Designing a minibinder against the phosphatase PhoE

Burying a greasy side chain at an interface is usually favorable, while burying a polar group is costly unless it finds a partner to replace water. Our site, on the broad specificity phosphatase PhoE from Williamsia sterculiae, poses both problems: aromatic and aliphatic residues lie among charged side chains and loops with exposed backbone. All structures and outcomes here come from a structural model and remain unverified by experiment.

The target sequence is: MALTLVVVGPTVGDMRVISAARTGPNPALRFGAVHDGIDQRGRADCSRLRASWTPDGHAGRVLCGPETSVVQTAAELGFAAETVPGLRTLDLGDWSDRRPDELEPAVLGSWFADPDATPHRGESVRDFVERLQGLSLPAEVATIVVAKPVAQALRLLADGGDPTGFFAVEVQPLQVLTLDVTS

The starting binder, 65 residues long, is: MIIKYDYEFENPIIKIAFNLINYLLNDIDDETYFKLSDDDNIYKIYVKEEDDEIYIKIEKKKKKK

In silico complex, binder last:
Amino acid sequence: MALTLVVVGPTVGDMRVISAARTGPNPALRFGAVHDGIDQRGRADCSRLRASWTPDGHAGRVLCGPETSVVQTAAELGFAAETVPGLRTLDLGDWSDRRPDELEPAVLGSWFADPDATPHRGESVRDFVERLQGLSLPAEVATIVVAKPVAQALRLLADGGDPTGFFAVEVQPLQVLTLDVTS
Amino acid sequence: MIIKYDYEFENPIIKIAFNLINYLLNDIDDETYFKLSDDDNIYKIYVKEEDDEIYIKIEKKKKKK
């Protein structure tokens, strides 16, 4: 595995992958809300999650994606996270901030079915998954905080899936994933 | 996450609607809807959350030629 999501052995524990908290009042199924901040419910959810952890549970090195909601999620959880450009979410290009009714259904259908499609002139699902697969993260990284699509891809990769399975992966806001099949 | 609906999955528009909801939907505050259309029809997809269940209702209307 090119990505170090699962580092076997007693010297490296499970990596926690935490998806970003909820953004804005009803994002209305809008694509690419990368600049949205987490809303009051998202902050409350972060406080609740943080309260469930011991201080030692936050001791390891934390990385995060560069998106506003992701950075805010890490901060609300009490992490001093370092941003990593390679952990950025799927680049939706021309689709950023658009709604489904602004796009052709046939194009949407092809996008969901074909991991190589780039109708938005952004990043294909295949390139996205492969970018994440190719990341080398330091062994001491205990936690990463990422946008939902990044968490979907990382879960897909940890399960041995290929890019065709990307859209079938379910991840909720502020979900904590432990990506280590040997634990 | 429990999704309730009463339409066939074989319709490409319905599959697209389900994928959009699954990919984009994190939480909704109230009942909302979005539209999709093919060459012949306009589909209005309503989404609401009640008691931790997600309900999907789809209205189909023919376009004029």

The binder lays its first helix against the target's Pro105, Leu108, Trp111 and Phe112, and the loop that follows reaches toward the target's Arg22 and Arg41. Each candidate makes swaps in the current lead, initially this starting design, and is compared with it.

1. The first candidate is I13V/Y23R, both in the binder's helix. Ile13 rests on the target's Pro105, while Tyr23 lies among target Trp111, Pro149, Phe166 and Phe167 and hydrogen-bonds to Lys148 through backbone. I13V/Y23R is predicted to weaken binding greatly. The model finds no reliable placement for the binder. Arginine probably suits an aromatic pocket beside a lysine poorly, though the shorter valine may contribute.

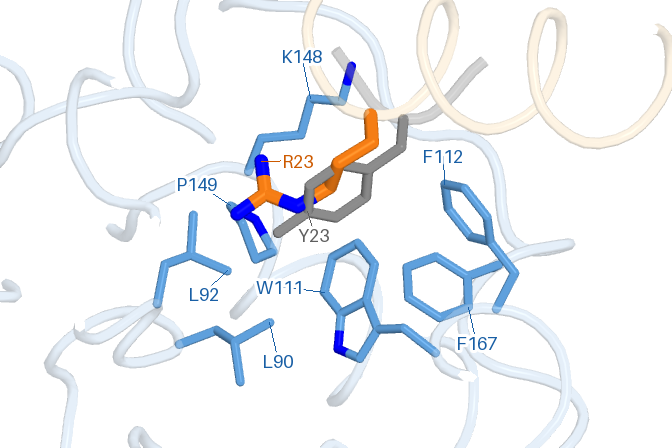
Y23R near target Trp111, Lys148 and Phe167, with the old side chain gray, the new one orange and target residues blue. Here and below, any dashes link polar atoms that lie close in one sampled model; the discussion ignores those that don't recur across predictions.

2. N26D/D27Q alters the binder's loop, where Asn26 touches target Pro173 and Asp27 lies against target Arg22 and Arg41, forming a salt bridge with the latter. The predicted effect on binding is positive, and this becomes the current lead. Asp26 pairs backbone to backbone with target Thr23, while Gln27 meets target Leu29 and Ala33 and hydrogen-bonds to the backbone of Arg30. The binder's Asp29 loses its salt bridge to target Arg22, but its Glu49 picks up Arg41. The loop seems to benefit from better backbone pairing.

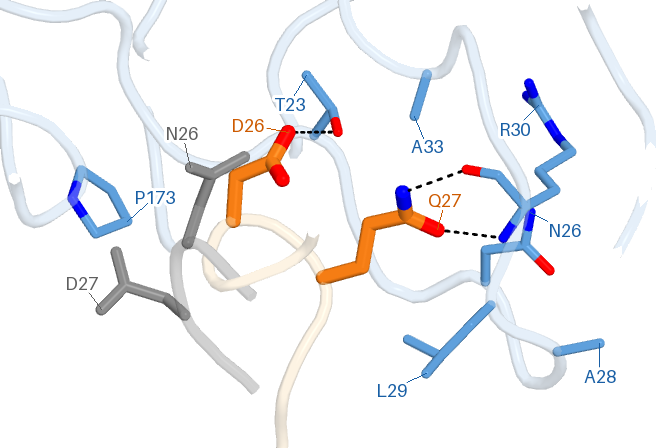
N26D/D27Q near target Thr23, Leu29, Arg30 and Ala33, with the old binder laid onto the new pose.

3. In I16K/L36I, the binder's helical Ile16 starts against target Pro105, Leu108 and Gly109, and Leu36, in the second strand, only grazes Leu108. The likely effect is that binding gets much weaker. No dependable pose emerges. Putting a charge against that nonpolar patch is a plausible cause, although the strand swap cannot be excluded.

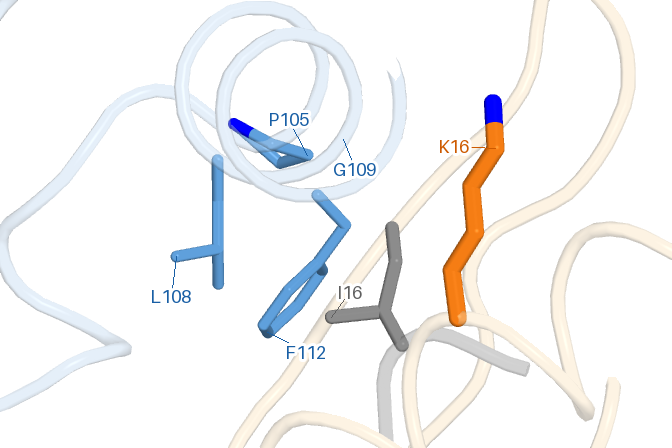
I16K beside target Pro105, Leu108, Gly109 and Phe112.

4. I13A/I28M replaces the binder's Ile13, which sits on target Pro105, and its loop residue Ile28, whose backbone hydrogen-bonds to target Arg22. When the pair is modeled, the complex is destabilized. Ala13 makes no lasting contact, presumably because it is too short. Met28 touches target Leu29 and moves its backbone bond to Arg41, while the binder's Glu49 switches from Arg41 to Arg22.

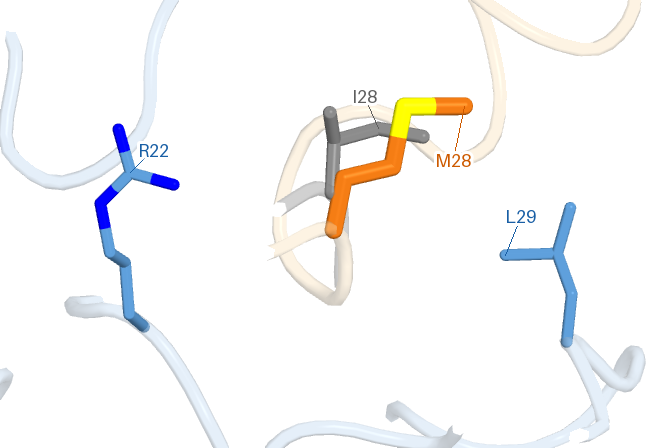
I28M with target Arg22 and Leu29.

5. I13G/E49F again changes the binder's contact with target Pro105, along with Glu49, the third-strand residue salt-bridged to target Arg41. These swaps are predicted to weaken binding sharply. Gly13 has no stable hold on the target, and Phe49 merely brushes target Arg22. A packing contact and a charge pair disappear together, and glycine may also loosen the helix.

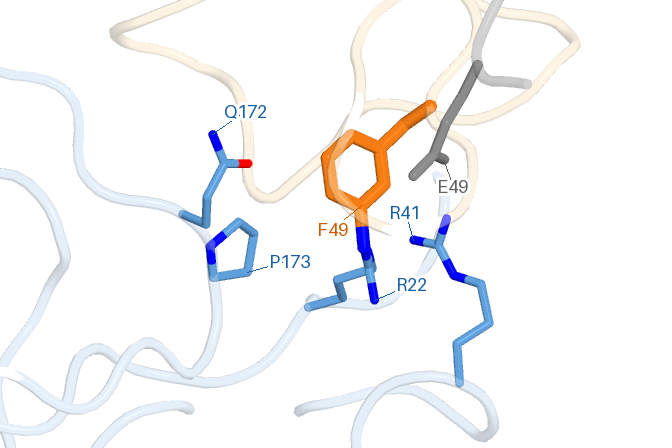
E49F near target Arg22, Arg41, Gln172 and Pro173.

6. N22V/L24I acts near the end of the binder's helix. Asn22 hydrogen-bonds to the backbone of target Phe167 and Val169 and makes a backbone bond with Lys148; Leu24 lies on target Leu29 and Phe31. The computed effect on binding is strongly negative. The model cannot settle on a pose. Valine has no amide for those side-chain hydrogen bonds, and both new residues branch at the beta carbon, which helices tend to disfavor.

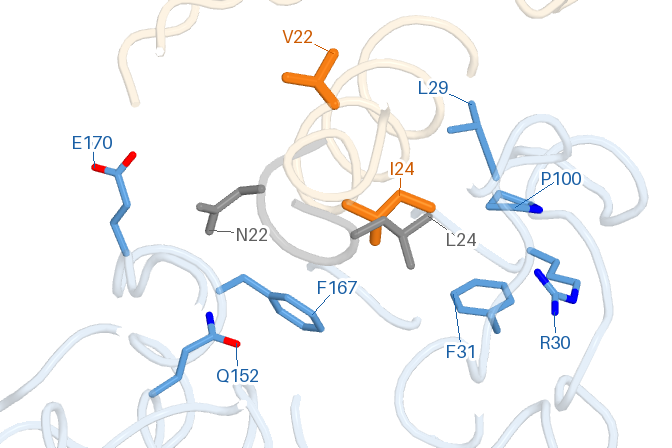
N22V/L24I among target Leu29, Phe31, Phe167 and Glu170.

7. L24V/K35S shortens the binder's Leu24, which spans target Leu29 and Phe31, and replaces Lys35, a second-strand residue at the fringe of target Asp101. The likely effect is that binding gets weaker. Val24 keeps Leu29 but misses Phe31, and Ser35 stays marginal. The binder's Asp26 also loses its backbone pairing with target Thr23, though its Asp29 gains a salt bridge to Arg41. Valine probably underfills this spot.

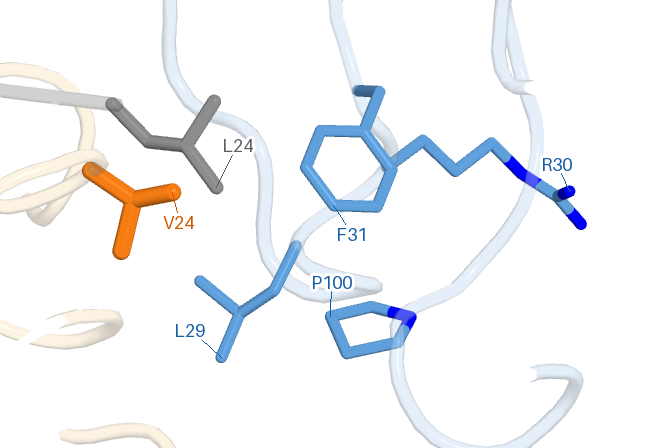
L24V beside target Leu29, Arg30, Phe31 and Pro100.

8. F34W/E49D changes two of the binder's strands: Phe34 leans on target Leu29, and Glu49 pairs with target Arg41. In the model, the complex is destabilized. Trp34 still touches Leu29, and Asp49 bridges to both Arg22 and Arg41. However, the binder's Gln27 lets go of target Leu29 and the Arg30 backbone, bonding to target Asn26 instead. An added salt bridge apparently does not make up for the disturbed loop.

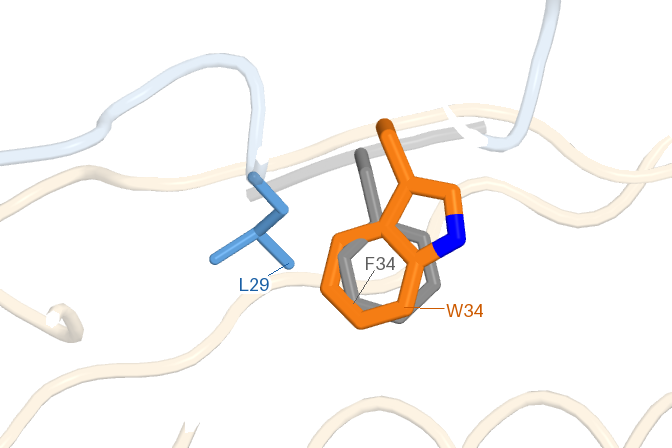
F34W against target Leu29.

9. I16V/L24F shrinks one helical side chain of the binder and enlarges another. Ile16 covers target Pro105, Leu108 and Gly109, and Leu24 covers target Leu29 and Phe31. I16V/L24F is predicted to improve binding and becomes the current lead. Val16 retains only Leu108, whereas Phe24 extends across Leu29, Arg30 and Phe31. The binder's Ile2 gains target Ala168 and Glu170, while its Asn22 and Tyr23 lose their backbone bonds to Lys148. The broad ring may fill the site better, but neither swap is tested alone.

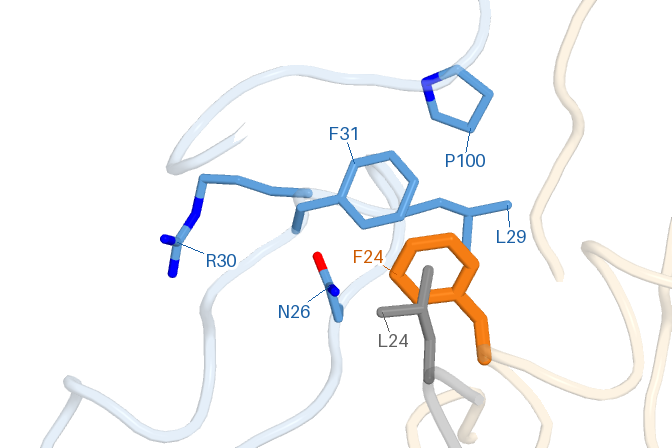
L24F beside target Leu29, Arg30, Phe31 and Pro100.

10. Next is M1N/Y23F. The binder's Met1, in the first strand, has a backbone hydrogen bond with target Glu170, and its Tyr23 now sits among target Phe31, Trp111, Phe112 and Phe167. The predicted effect on binding is positive, making this the current lead. Asn1 holds no steady contact. Phe23 trades Phe112 for Pro149, and both it and the binder's Asn22 regain backbone bonds to target Lys148. Dropping the hydroxyl may let the ring seat differently, though the gain cannot be assigned to either swap.

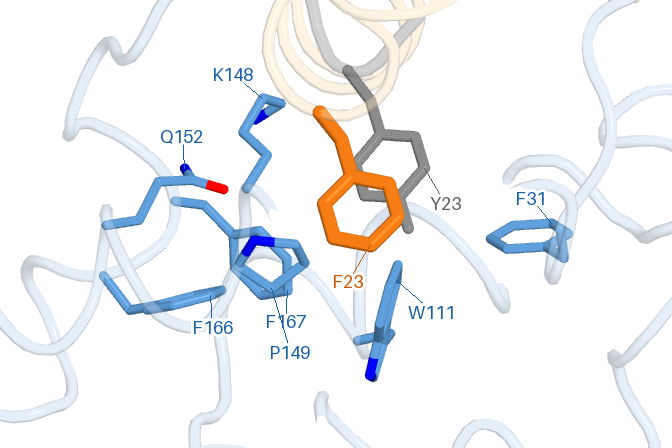
Y23F among target Phe31, Trp111, Lys148, Pro149 and Phe167.

11. N19Y/F24Y puts tyrosines in the binder's helix, where Asn19 touches target Phe112 and Phe24 lies over target Leu29, Arg30, Phe31 and Pro100. The likely effect is that binding gets far weaker. Tyr19 adds target Phe167 and Ala168, but Tyr24 loses Pro100. The binder's Leu20 also leaves target Leu108, and its Phe23 leaves Phe31 and Trp111. The extra bulk may lever the helix out of its seat.

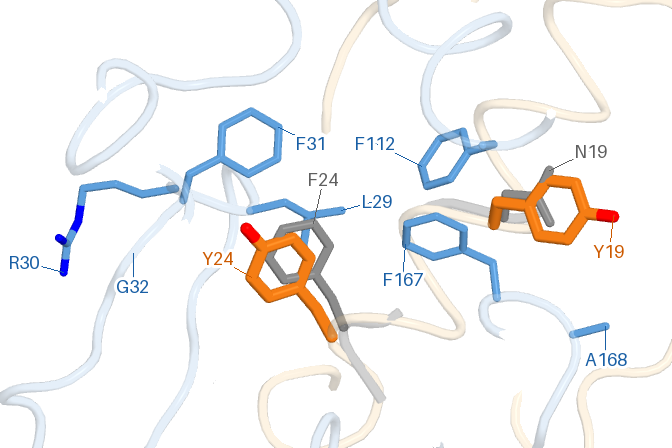
N19Y/F24Y near target Leu29, Phe31, Phe112 and Phe167.

12. F23Y/T32A restores the hydroxyl to the binder's ring among target Phe31, Trp111, Pro149 and Phe167, and trims loop residue Thr32, which touches target Leu29. When this is modeled, the complex is essentially unaffected, and the current lead stays. Tyr23 returns to target Phe112, and Ala32 meets target Pro27. The binder's Asn22 loses bonds to Lys148 and Phe167, while its Asp26 exchanges target Thr23 for a salt bridge with Lys148. The pocket seems to accept either ring, with compensating polar contacts.

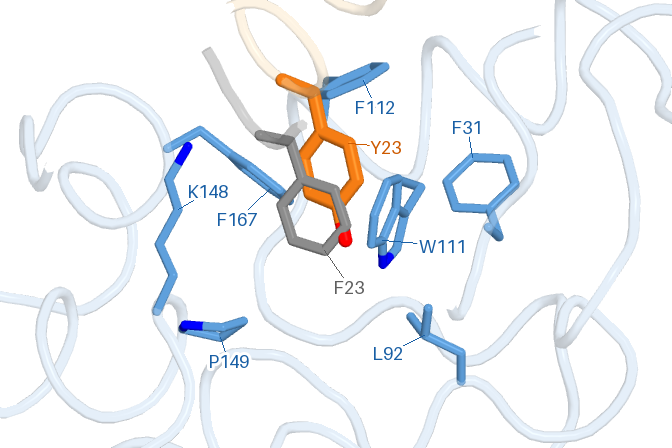
F23Y among target Phe31, Trp111, Phe112 and Phe167.

13. N1L/T32N replaces the binder's Asn1, which has no regular partner, and Thr32, its loop contact with target Leu29. The pair is predicted to weaken binding. Leu1 skims target Gln172, and Asn32 touches target Pro27 and Leu29 while hydrogen-bonding to the backbone of target Asn26. The binder's Gln27 loses its contact with that same asparagine, but these contacts do not clearly explain the decline.

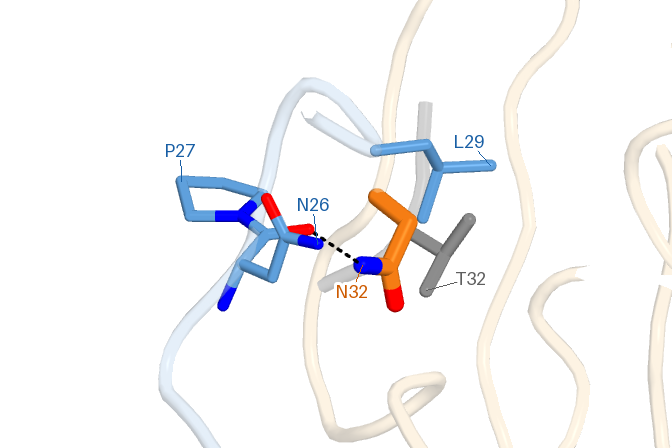
T32N beside target Asn26, Pro27 and Leu29.

14. V16Y/N19Y enlarges residues a turn apart in the binder's helix: Val16 touches target Leu108, and Asn19 touches target Phe112. The computed effect on binding is negative. Tyr16 leaves Leu108 for Gly109 and Phe112, and Tyr19 spreads over Phe112, Phe167 and Ala168. The binder's Leu36 loses target Pro105. The two rings may crowd each other around Phe112.

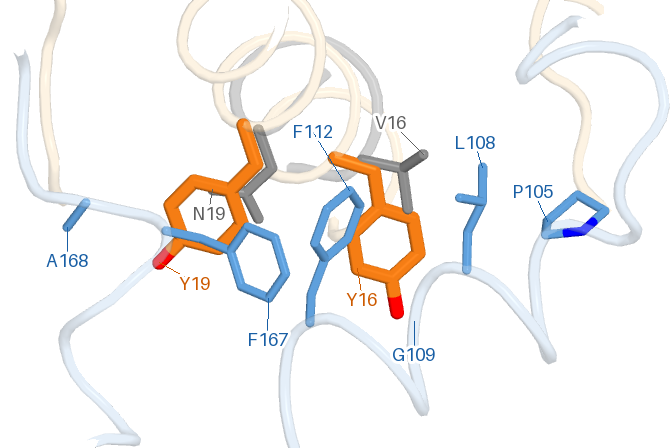
V16Y/N19Y near target Leu108, Gly109, Phe112 and Phe167.

15. N1T/D29Y changes the binder's unengaged Asn1 and its loop residue Asp29, which lies just within reach of target Arg22 and Arg41. The likely effect is that binding gets weaker. Thr1 grazes target Gln172, and Tyr29 rests against target Pro25 and Arg41. The added contacts do not account for the result, though removing a negative charge near the arginines could matter.

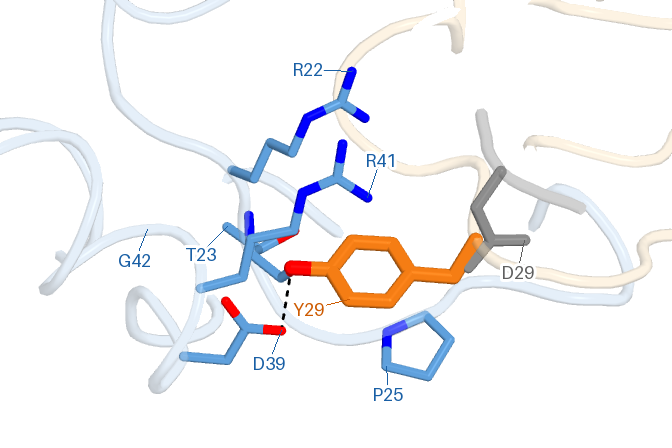
D29Y near target Arg22, Pro25 and Arg41.

The best design overall is candidate 10, which carries M1N/I16V/Y23F/L24F/N26D/D27Q. It is predicted to bind far better than the start, and the model is confident of its interface.

Its sequence is: NIIKYDYEFENPIIKVAFNLINFFLDQIDDETYFKLSDDDNIYKIYVKEEDDEIYIKIEKKKKKK

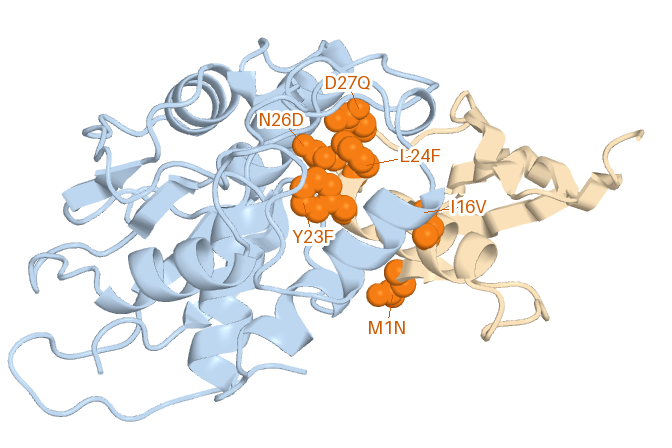
The final complex, with the target pale blue, the binder pale orange and side chains that differ from the start as orange spheres.

What does this target want from a binder? With swaps made in pairs, single-position preferences remain inferences, but the predictions favor a helix with a well-fitted nonpolar face. That means isoleucine at binder position 13 for target Pro105, a modest aliphatic residue at 16 for Leu108, and leucine at 20 against Pro100, Leu108 and Phe112. Position 23 takes phenylalanine or tyrosine in the pocket lined by target Trp111 and Phe167, and position 24 favors phenylalanine over target Leu29 and Phe31, with the binder's Phe34 also on Leu29.

Around this face, the predictions favor polar groups with defined partners. The binder's Asn22 bonds to the backbone of target Phe167 and Val169, its Asp26 and Gln27 engage the backbone of target Thr23 and Arg30, and its Glu49 pairs with target Arg41. They disfavor designs with positive charge at binder position 16 or 23, smaller residues at 13, beta-branched residues at 24, or tyrosine at 16, 19 or 24. New contacts appear to be worth little when they displace those that already seat the helix and loop.